Mutations in a minibinder against a Halosegnis metal-binding protein

The target is a metal-binding protein from Halosegnis, or possibly one domain of it. Its site is a largely helical surface of nonpolar side chains, bordered by charged residues and loops. The binder, 78 residues long, meets it with a sheet and a helix.

Target sequence: MRKQELLHVHALLAAVEQFCETTLDTEVDTETYERLRVRPNSIHASKRSHEDAVFALARALDESVTEPSASESVESTTELTAD

Starting binder sequence: GIEYDAKIEIDGDGVKIYVKIKNPNPKDKSKPVIFYFSYINGELELKAKDKDDNQKEYYKEAVKAFVKELIEYLEENR

This is the structural model for those sequences.
Amino acid sequence: MRKQELLHVHALLAAVEQFCETTLDTEVDTETYERLRVRPNSIHASKRSHEDAVFALARALDESVTEPSASESVESTTELTAD
Amino acid sequence: GIEYDAKIEIDGDGVKIYVKIKNPNPKDKSKPVIFYFSYINGELELKAKDKDDNQKEYYKEAVKAFVKELIEYLEENR
């Protein structure tokens, strides 16, 4: 993937995160993403840095919208299969 | 349940991700709800093509489908 394309994906993911929090009233745990200190407007940051940020943000979103309890830290491993 | 289909178009001008949420029966009079998520020429847009009263629930499912498909796409295109 080219860096320009990755920057577009990064910006889109940031917008989706804001949409989730503001419109869908869904909290997104962006701690991992924020620790990378790479934002869509960090055009001087490397392609790898943006890639890491994109994956961190995408995974944060996936966890936040997939389950109401959204917690790996709450000893729930495969609760979907266990009753 | 609800089935999803997603299409991802990424190029130098922007990114478009279409998420199609389908009813279990394609012949249902309720048309599939299509969401798209785009960043084109510095403009961010998140919208639904078909607007039923229950769109908020479909927005969450659309984001879920969008993110899962995007992660798979990114891993295949590293």
């Amino acid at each position: 993937m080219r860096k320009q394309e990755l920057l577009h994906v990064h910006a889109l993911l940031a917008a989706v995160e804001q949409f989730c929090e503001t419109t869908l009233d869904t909290e997104v745990d962006t701690e991992t993403y924020e620790r990378l200190r790479v934002r869509p407007n960090s055009i001087h940051a490397s392609k790898r840095s943006h890639e890491d940020a994109v994956f961190a943000l995408a995974r944060a979103l996936d966890e936040s919208v997939t389950e109401p309890s959204a917690s790996e830290s709450v000893e729930s491993t495969t609760e979907l299969t266990a009753d | 349940g609800i089935e999803y289909d997603a299409k991802i178009e990424i190029d130098g001008d922007g990114v478009k991700i279409y998420v199609k949420i389908k009813n279990p029966n394609p012949k249902d009079k309720s048309k599939p709800v299509i969401f798209y998520f785009s960043y084109i020429n510095g403009e961010l847009e998140l919208k639904a093509k078909d607007k039923d009263d229950n769109q908020k629930e479909y927005y969450k499912e659309a984001v879920k489908a969008f993110v899962k498909e995007l992660i798979e796409y990114l891993e295949e295109n590293r």

All structures and outcomes here are computed, and none is measured in the laboratory. Each variant is made from the running best, initially the starting binder, and compared with it.

If the binder is mutated by Asp13Asn/Gly14Val/Val63Ala, it is predicted to bind less strongly. Val63, on the binder's helix, packs against target Val16, Cys20 and Val65, whereas alanine only grazes the last two. Asn13 gains contact with target His8, and Val14 adds little. An underfilled nonpolar patch is the likely cost, although the mutations are not separated.

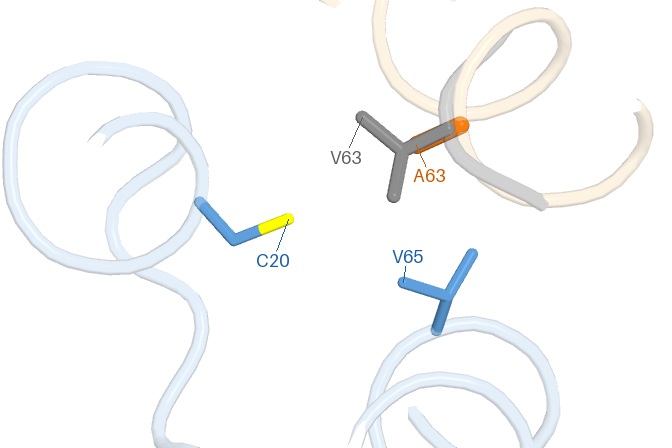
Val63Ala near target Cys20 and Val65, with the old binder laid onto the new pose, the old side chain gray, the new one orange and target residues blue. Each close-up shows one of several predicted models, with close polar atoms joined by dashes; the discussion ignores those that don't recur across predictions.

The predicted outcome of Lys56His/Tyr59Gln/Asn77Ala is no real change in binding. Gln59 keeps the tyrosine's contact with target Leu24 but loses Phe19, which binder Val63 now reaches, perhaps in compensation. His56 gives up a marginal contact, and the backbone hydrogen bond from position 77 to target Met1 disappears. The starting binder remains the running best.

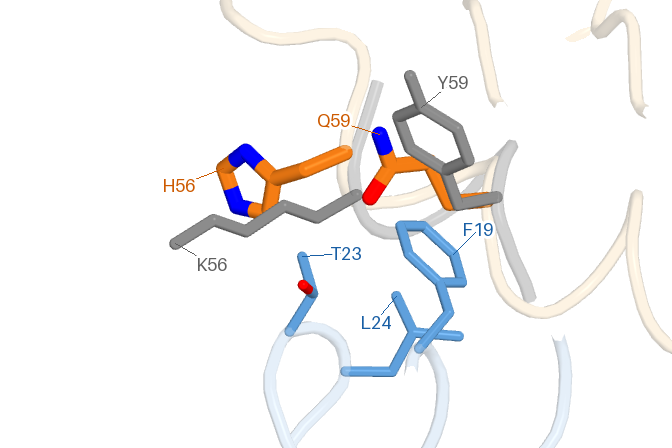
Tyr59Gln and Lys56His with target Phe19, Thr23 and Leu24.

With Tyr39Trp, the binder is predicted to hold the target just as firmly. On the third strand, tyrosine lies against target His8 and Ala11, while tryptophan covers Ala11, Leu12 and Ala15. The larger ring appears to trade one contact for others without net benefit, and it is not kept.

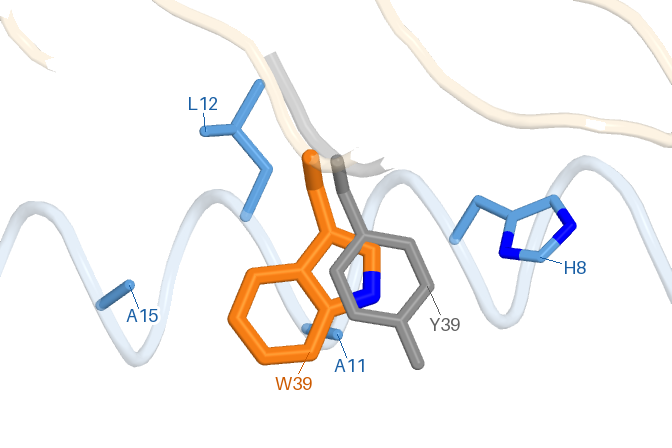
Tyr39Trp with target His8, Ala11, Leu12 and Ala15.

If the binder carries Ile17Arg, it is expected to bind less strongly. Ile17, on the second strand, packs against target Leu12. Arginine makes no lasting contact, and binder Phe37 loses Leu12 as well. A long, charged side chain seems poorly suited to covering this leucine.

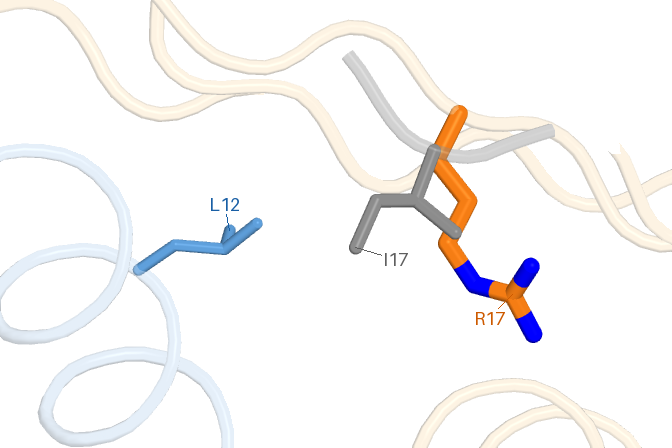
Ile17Arg with target Leu12.

The computed outcome of Ser38Gln/Val63Lys/Arg78Tyr is a large loss of binding. Lys63 leaves the patch of target Val16, Cys20 and Val65 for Phe19 and Leu24. Tyr78 meets target Leu6 and Glu51 instead of Phe55, and Gln38 makes no stable contact. The whole binder shifts, losing several contacts along its sheet. The cost of burying a charge at position 63 is a plausible cause, though the other mutations may contribute.

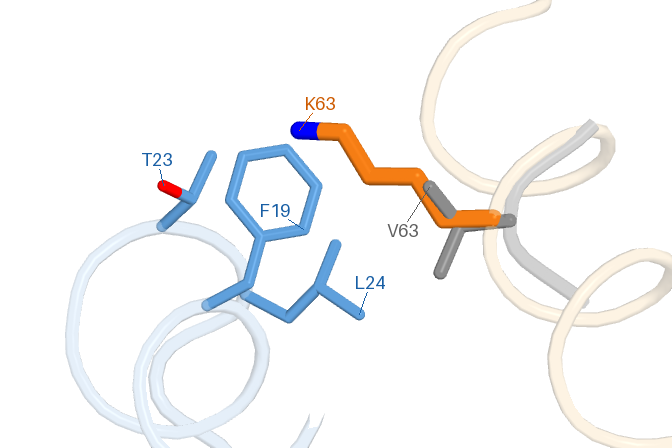
Val63Lys near target Phe19, Thr23 and Leu24, with the old binder laid onto the new pose.

With Val63Tyr/Leu74Ile/Glu75Val, the modelled binder holds the target less firmly. Tyr63 retains valine's partners and adds target Leu24 and Leu61, but binder Val67 loses target Ala58, which may indicate crowding. Ile74 exchanges target Met1 for Val9, and Val75 cannot form the glutamate's salt bridge to target Arg59. Small, charged and bulky replacements for Val63 have each accompanied a loss, always alongside other mutations.

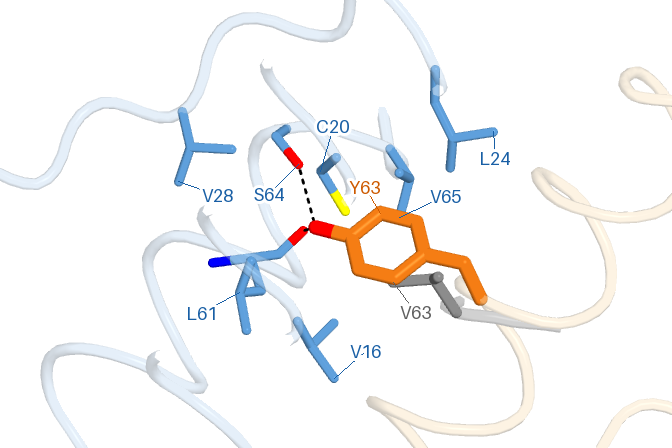
Val63Tyr with target Val16, Cys20, Leu24, Val28, Leu61, Ser64 and Val65.

If Gly12Asp/Pro26Val/Tyr39Trp is introduced, the binder is predicted to bind just as strongly. Asp12 keeps the loop's backbone hydrogen bond to target His8 and adds a salt bridge to Arg2. Trp39 repeats its earlier contacts, and position 26 stays clear of the target. The new charge pair may be too exposed to water to matter, and the running best is unchanged.

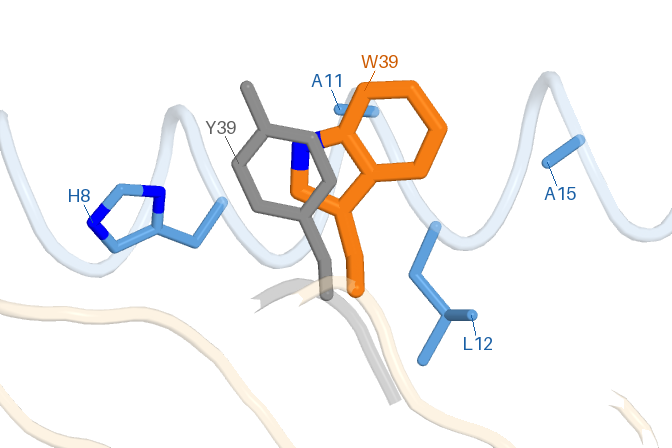
Tyr39Trp with target His8, Ala11, Leu12 and Ala15.

The expected outcome of Asp11Tyr/Leu46Met/Lys60Ile is no real change in binding. Met46 covers target Val16 and Phe19 as leucine does, Ile60 takes over the packing on target Leu24, and Tyr11 only brushes target His8. The backbone hydrogen bond to His8 passes from binder Gly12 to Gly14. The nonpolar contacts are thus preserved without being extended, and the variant is set aside.

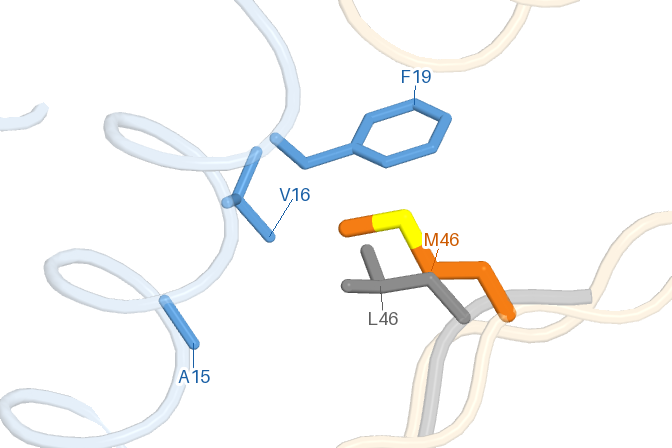
Leu46Met with target Ala15, Val16 and Phe19.

With Lys60Asp, the binder is computed to hold the target about as firmly. The short aspartate only skims target Leu24 and Thr26, whereas lysine packs on Leu24, and binder Gly12 loses its hydrogen bond to target His8. Tolerance of a charge reversal suggests that this lysine contributes little. The starting binder still stands.

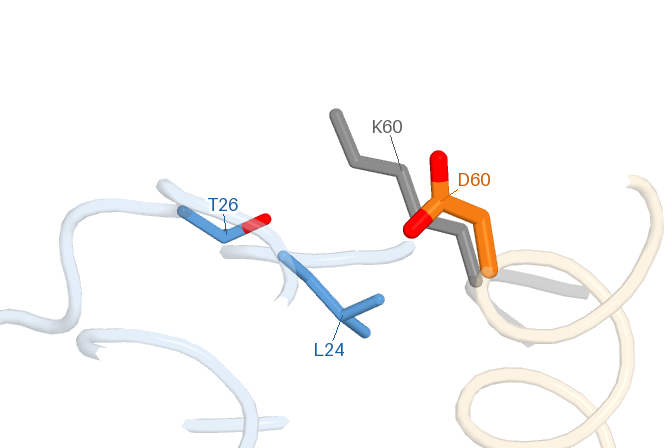
Lys60Asp with target Leu24 and Thr26.

If the binder is mutated by Phe66Met, it is predicted to bind more strongly, and this variant becomes the running best. Phenylalanine, on the helix, contacts target Leu12, Leu13 and Val16, and methionine keeps only the last two. Backbone hydrogen bonds from binder Gly12 and Asn77 also lapse, so the contacts alone do not explain the gain. A flexible nonpolar chain may fit between the helices more easily than a rigid ring.

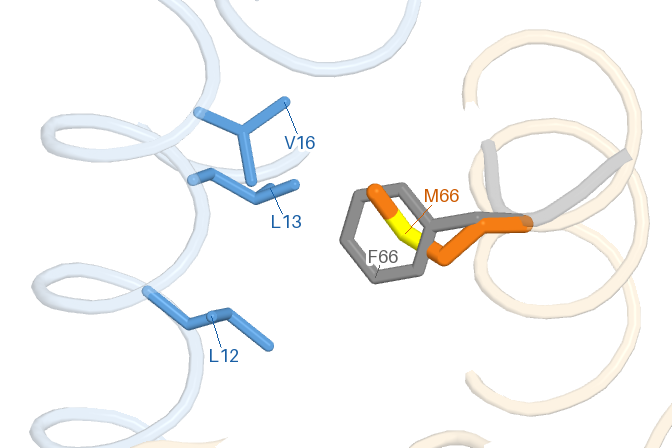
Phe66Met with target Leu12, Leu13 and Val16.

The predicted outcome of Ser38Thr/Leu46Ile/Val67Ala is a gain in binding, and all three mutations are carried forward. Thr38 and Ile46 keep their predecessors' contacts, while Ala67 retains target Leu61 and Asp62 but releases Ala58. Binder Lys64 gains a hydrogen bond to the backbone of target Asp62, and binder Ile10 reaches target Val9. Target Val65 passes from binder Val63 to Lys60. A smaller residue at 67 may let the helix settle closer, but no mutation can be credited individually.

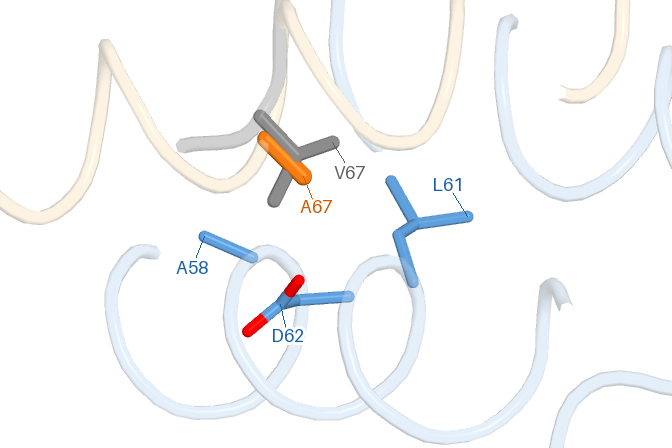
Val67Ala with target Ala58, Leu61 and Asp62.

With Asn54Asp/Glu61Leu/Leu70Val, the binder is predicted to hold the target more firmly, giving a new running best. Val70 keeps target Leu13 and gives up Val9. Leu61 of the binder only grazes target Pro68, where glutamate lay against both Glu67 and Pro68, and position 54 remains out of contact. Binder Gly12 now forms backbone hydrogen bonds to target Gln4 and His8. Relief of repulsion from target Glu67 and a closer fit at position 70 are both possible explanations.

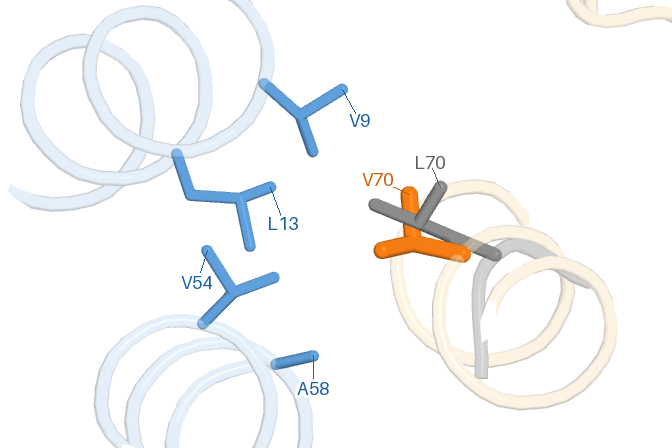
Leu70Val with target Val9, Leu13, Val54 and Ala58.

If the binder carries Lys64Phe, it is expected to bind less strongly. In the running best, Lys64 forms a salt bridge with target Asp62, hydrogen bonds to the backbone of Asp62 and Val65, and packs against both and Glu67. Phenylalanine preserves only the packing on Asp62 and Val65. Because this mutation stands alone, it suggests that the acidic end of the target helix favors a positive hydrogen bond donor.

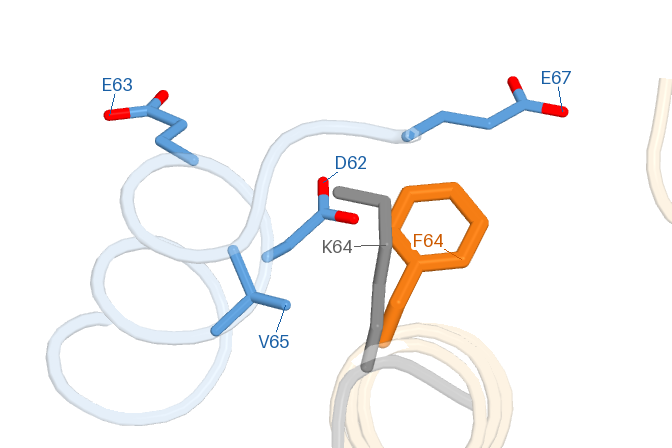
Lys64Phe with target Asp62, Glu63, Val65 and Glu67.

The computed outcome of Gly12Gln is no real change in binding, and glycine is retained. The binder's loop keeps its backbone hydrogen bond to target His8 and loses the one to Gln4. Since the contact runs through the main chain, the side chain here appears to matter little.

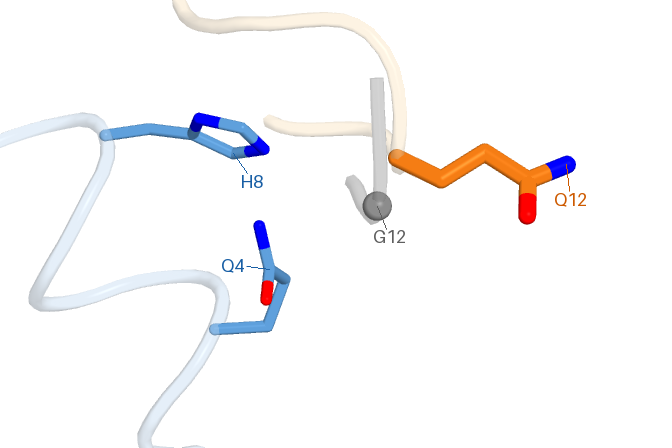
Gly12Gln with target Gln4 and His8.

With Tyr4Arg/Tyr39Trp/Lys47Glu, the modelled binder holds the target far less firmly. Trp39 adds target His8 and Ala15 to the tyrosine's Ala11 and Leu12, while positions 4 and 47 make no lasting contact before or after. Binder Lys68 loses its salt bridge to target Asp62, but this hardly accounts for so large a drop. Since Trp39 is neutral in earlier variants, a disturbance of the binder's own sheet by the other mutations is possible.

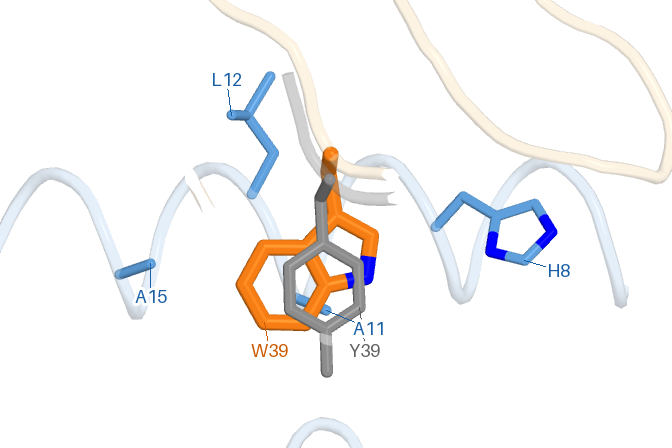
Tyr39Trp with target His8, Ala11, Leu12 and Ala15.

If Ile10Val/Glu57Lys/Leu74Val is introduced, the binder is predicted to bind just as strongly, leaving the running best in place. Val10 still packs on target Glu5, and Lys57 scarcely reaches the target. Binder Val74 keeps target Phe55 and exchanges Met1 and Val54 for Leu6, so a shorter nonpolar residue seems adequate. The Lys68 salt bridge is lost here too, which argues against its being essential.

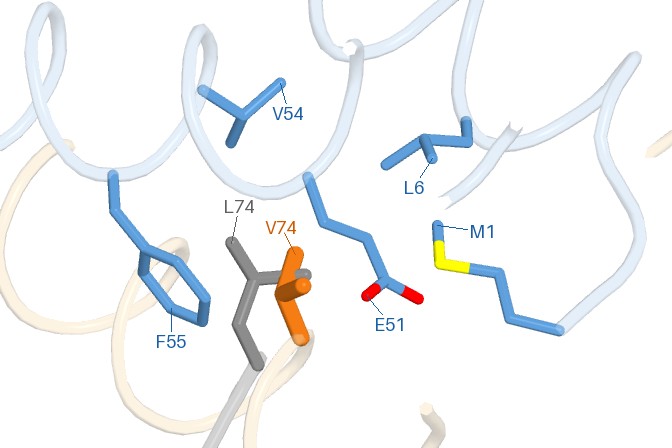
Leu74Val with target Met1, Leu6, Glu51, Val54 and Phe55.

The expected outcome of Lys47Glu/Lys60Leu/Glu75Arg is a gain in binding, and the variant becomes the running best. Leu60 keeps target Leu24 and Val65 and adds Thr26. Arg75 still packs on target Phe55, although it brings a like charge near Arg59. Binder Asn77 regains its backbone hydrogen bond to target Met1. Leucine may suit the nonpolar patch, but isoleucine and aspartate at 60 made little difference earlier, so the source of the gain is uncertain. Glu47 remains out of contact, and its tolerance here points to Tyr4Arg as the likelier cause of the earlier large loss.

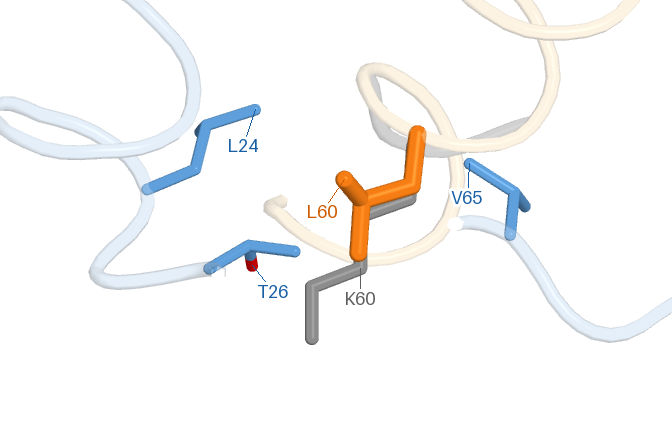
Lys60Leu with target Leu24, Thr26 and Val65.

With Asp13Tyr/Tyr39Trp/Arg75Lys, the binder is predicted to hold the target just as firmly, and the mutations are not kept. Tyr13, like aspartate, only brushes target His8, while Trp39 adds His8 to its existing partners. Lys75 stays on target Phe55 without the close approach to Arg59. Neither the larger ring nor the separation of like charges brings an evident benefit.

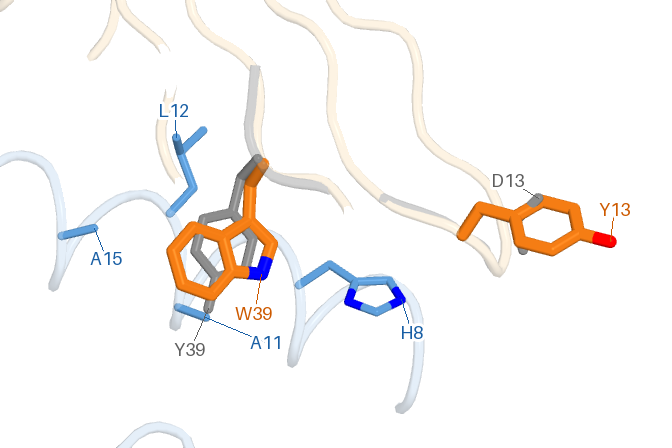
Tyr39Trp and Asp13Tyr with target His8, Ala11, Leu12 and Ala15.

The best design overall carries Ser38Thr/Leu46Ile/Lys47Glu/Asn54Asp/Lys60Leu/Glu61Leu/Phe66Met/Val67Ala/Leu70Val/Glu75Arg. It is predicted to bind far more strongly than the starting binder, and its interface is modelled with confidence.

Final binder sequence: GIEYDAKIEIDGDGVKIYVKIKNPNPKDKSKPVIFYFTYINGELEIEAKDKDDDQKEYYLLAVKAMAKEVIEYLRENR

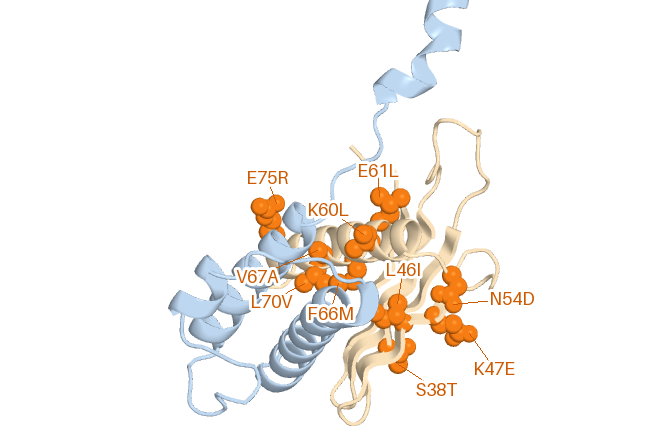
The final complex, with the target pale blue, the binder pale orange and side chains that differ from the start shown as orange spheres.

The predictions favor a nonpolar core of modestly sized side chains. On the binder's sheet, Val15 and Ile17 cover target Leu12, and Phe37, Tyr39, Leu44 and Ile46 cover the target helix from Ala11 to Phe19. On the binder's helix, the preferred residues are valine at 63 against target Val16 and Cys20, and methionine at 66 against target Leu13 and Val16. Leu60, Ala67 and Val70 also belong to improved variants, though their separate effects are unknown. Binder Ile71 and Leu74 pack on target Phe55. The clearest polar preference is for lysine at 64, facing target Asp62 and the nearby backbone, whereas positions 12 and 39 tolerate some change.

The predictions disfavor arginine at 17 and phenylalanine at 64. With less certainty, they disfavor a smaller, bulkier or charged residue at 63, and arginine in place of binder Tyr4. Added contacts alone are a poor guide, since the modelled gains come with fit and suitable chemistry more often than with larger side chains.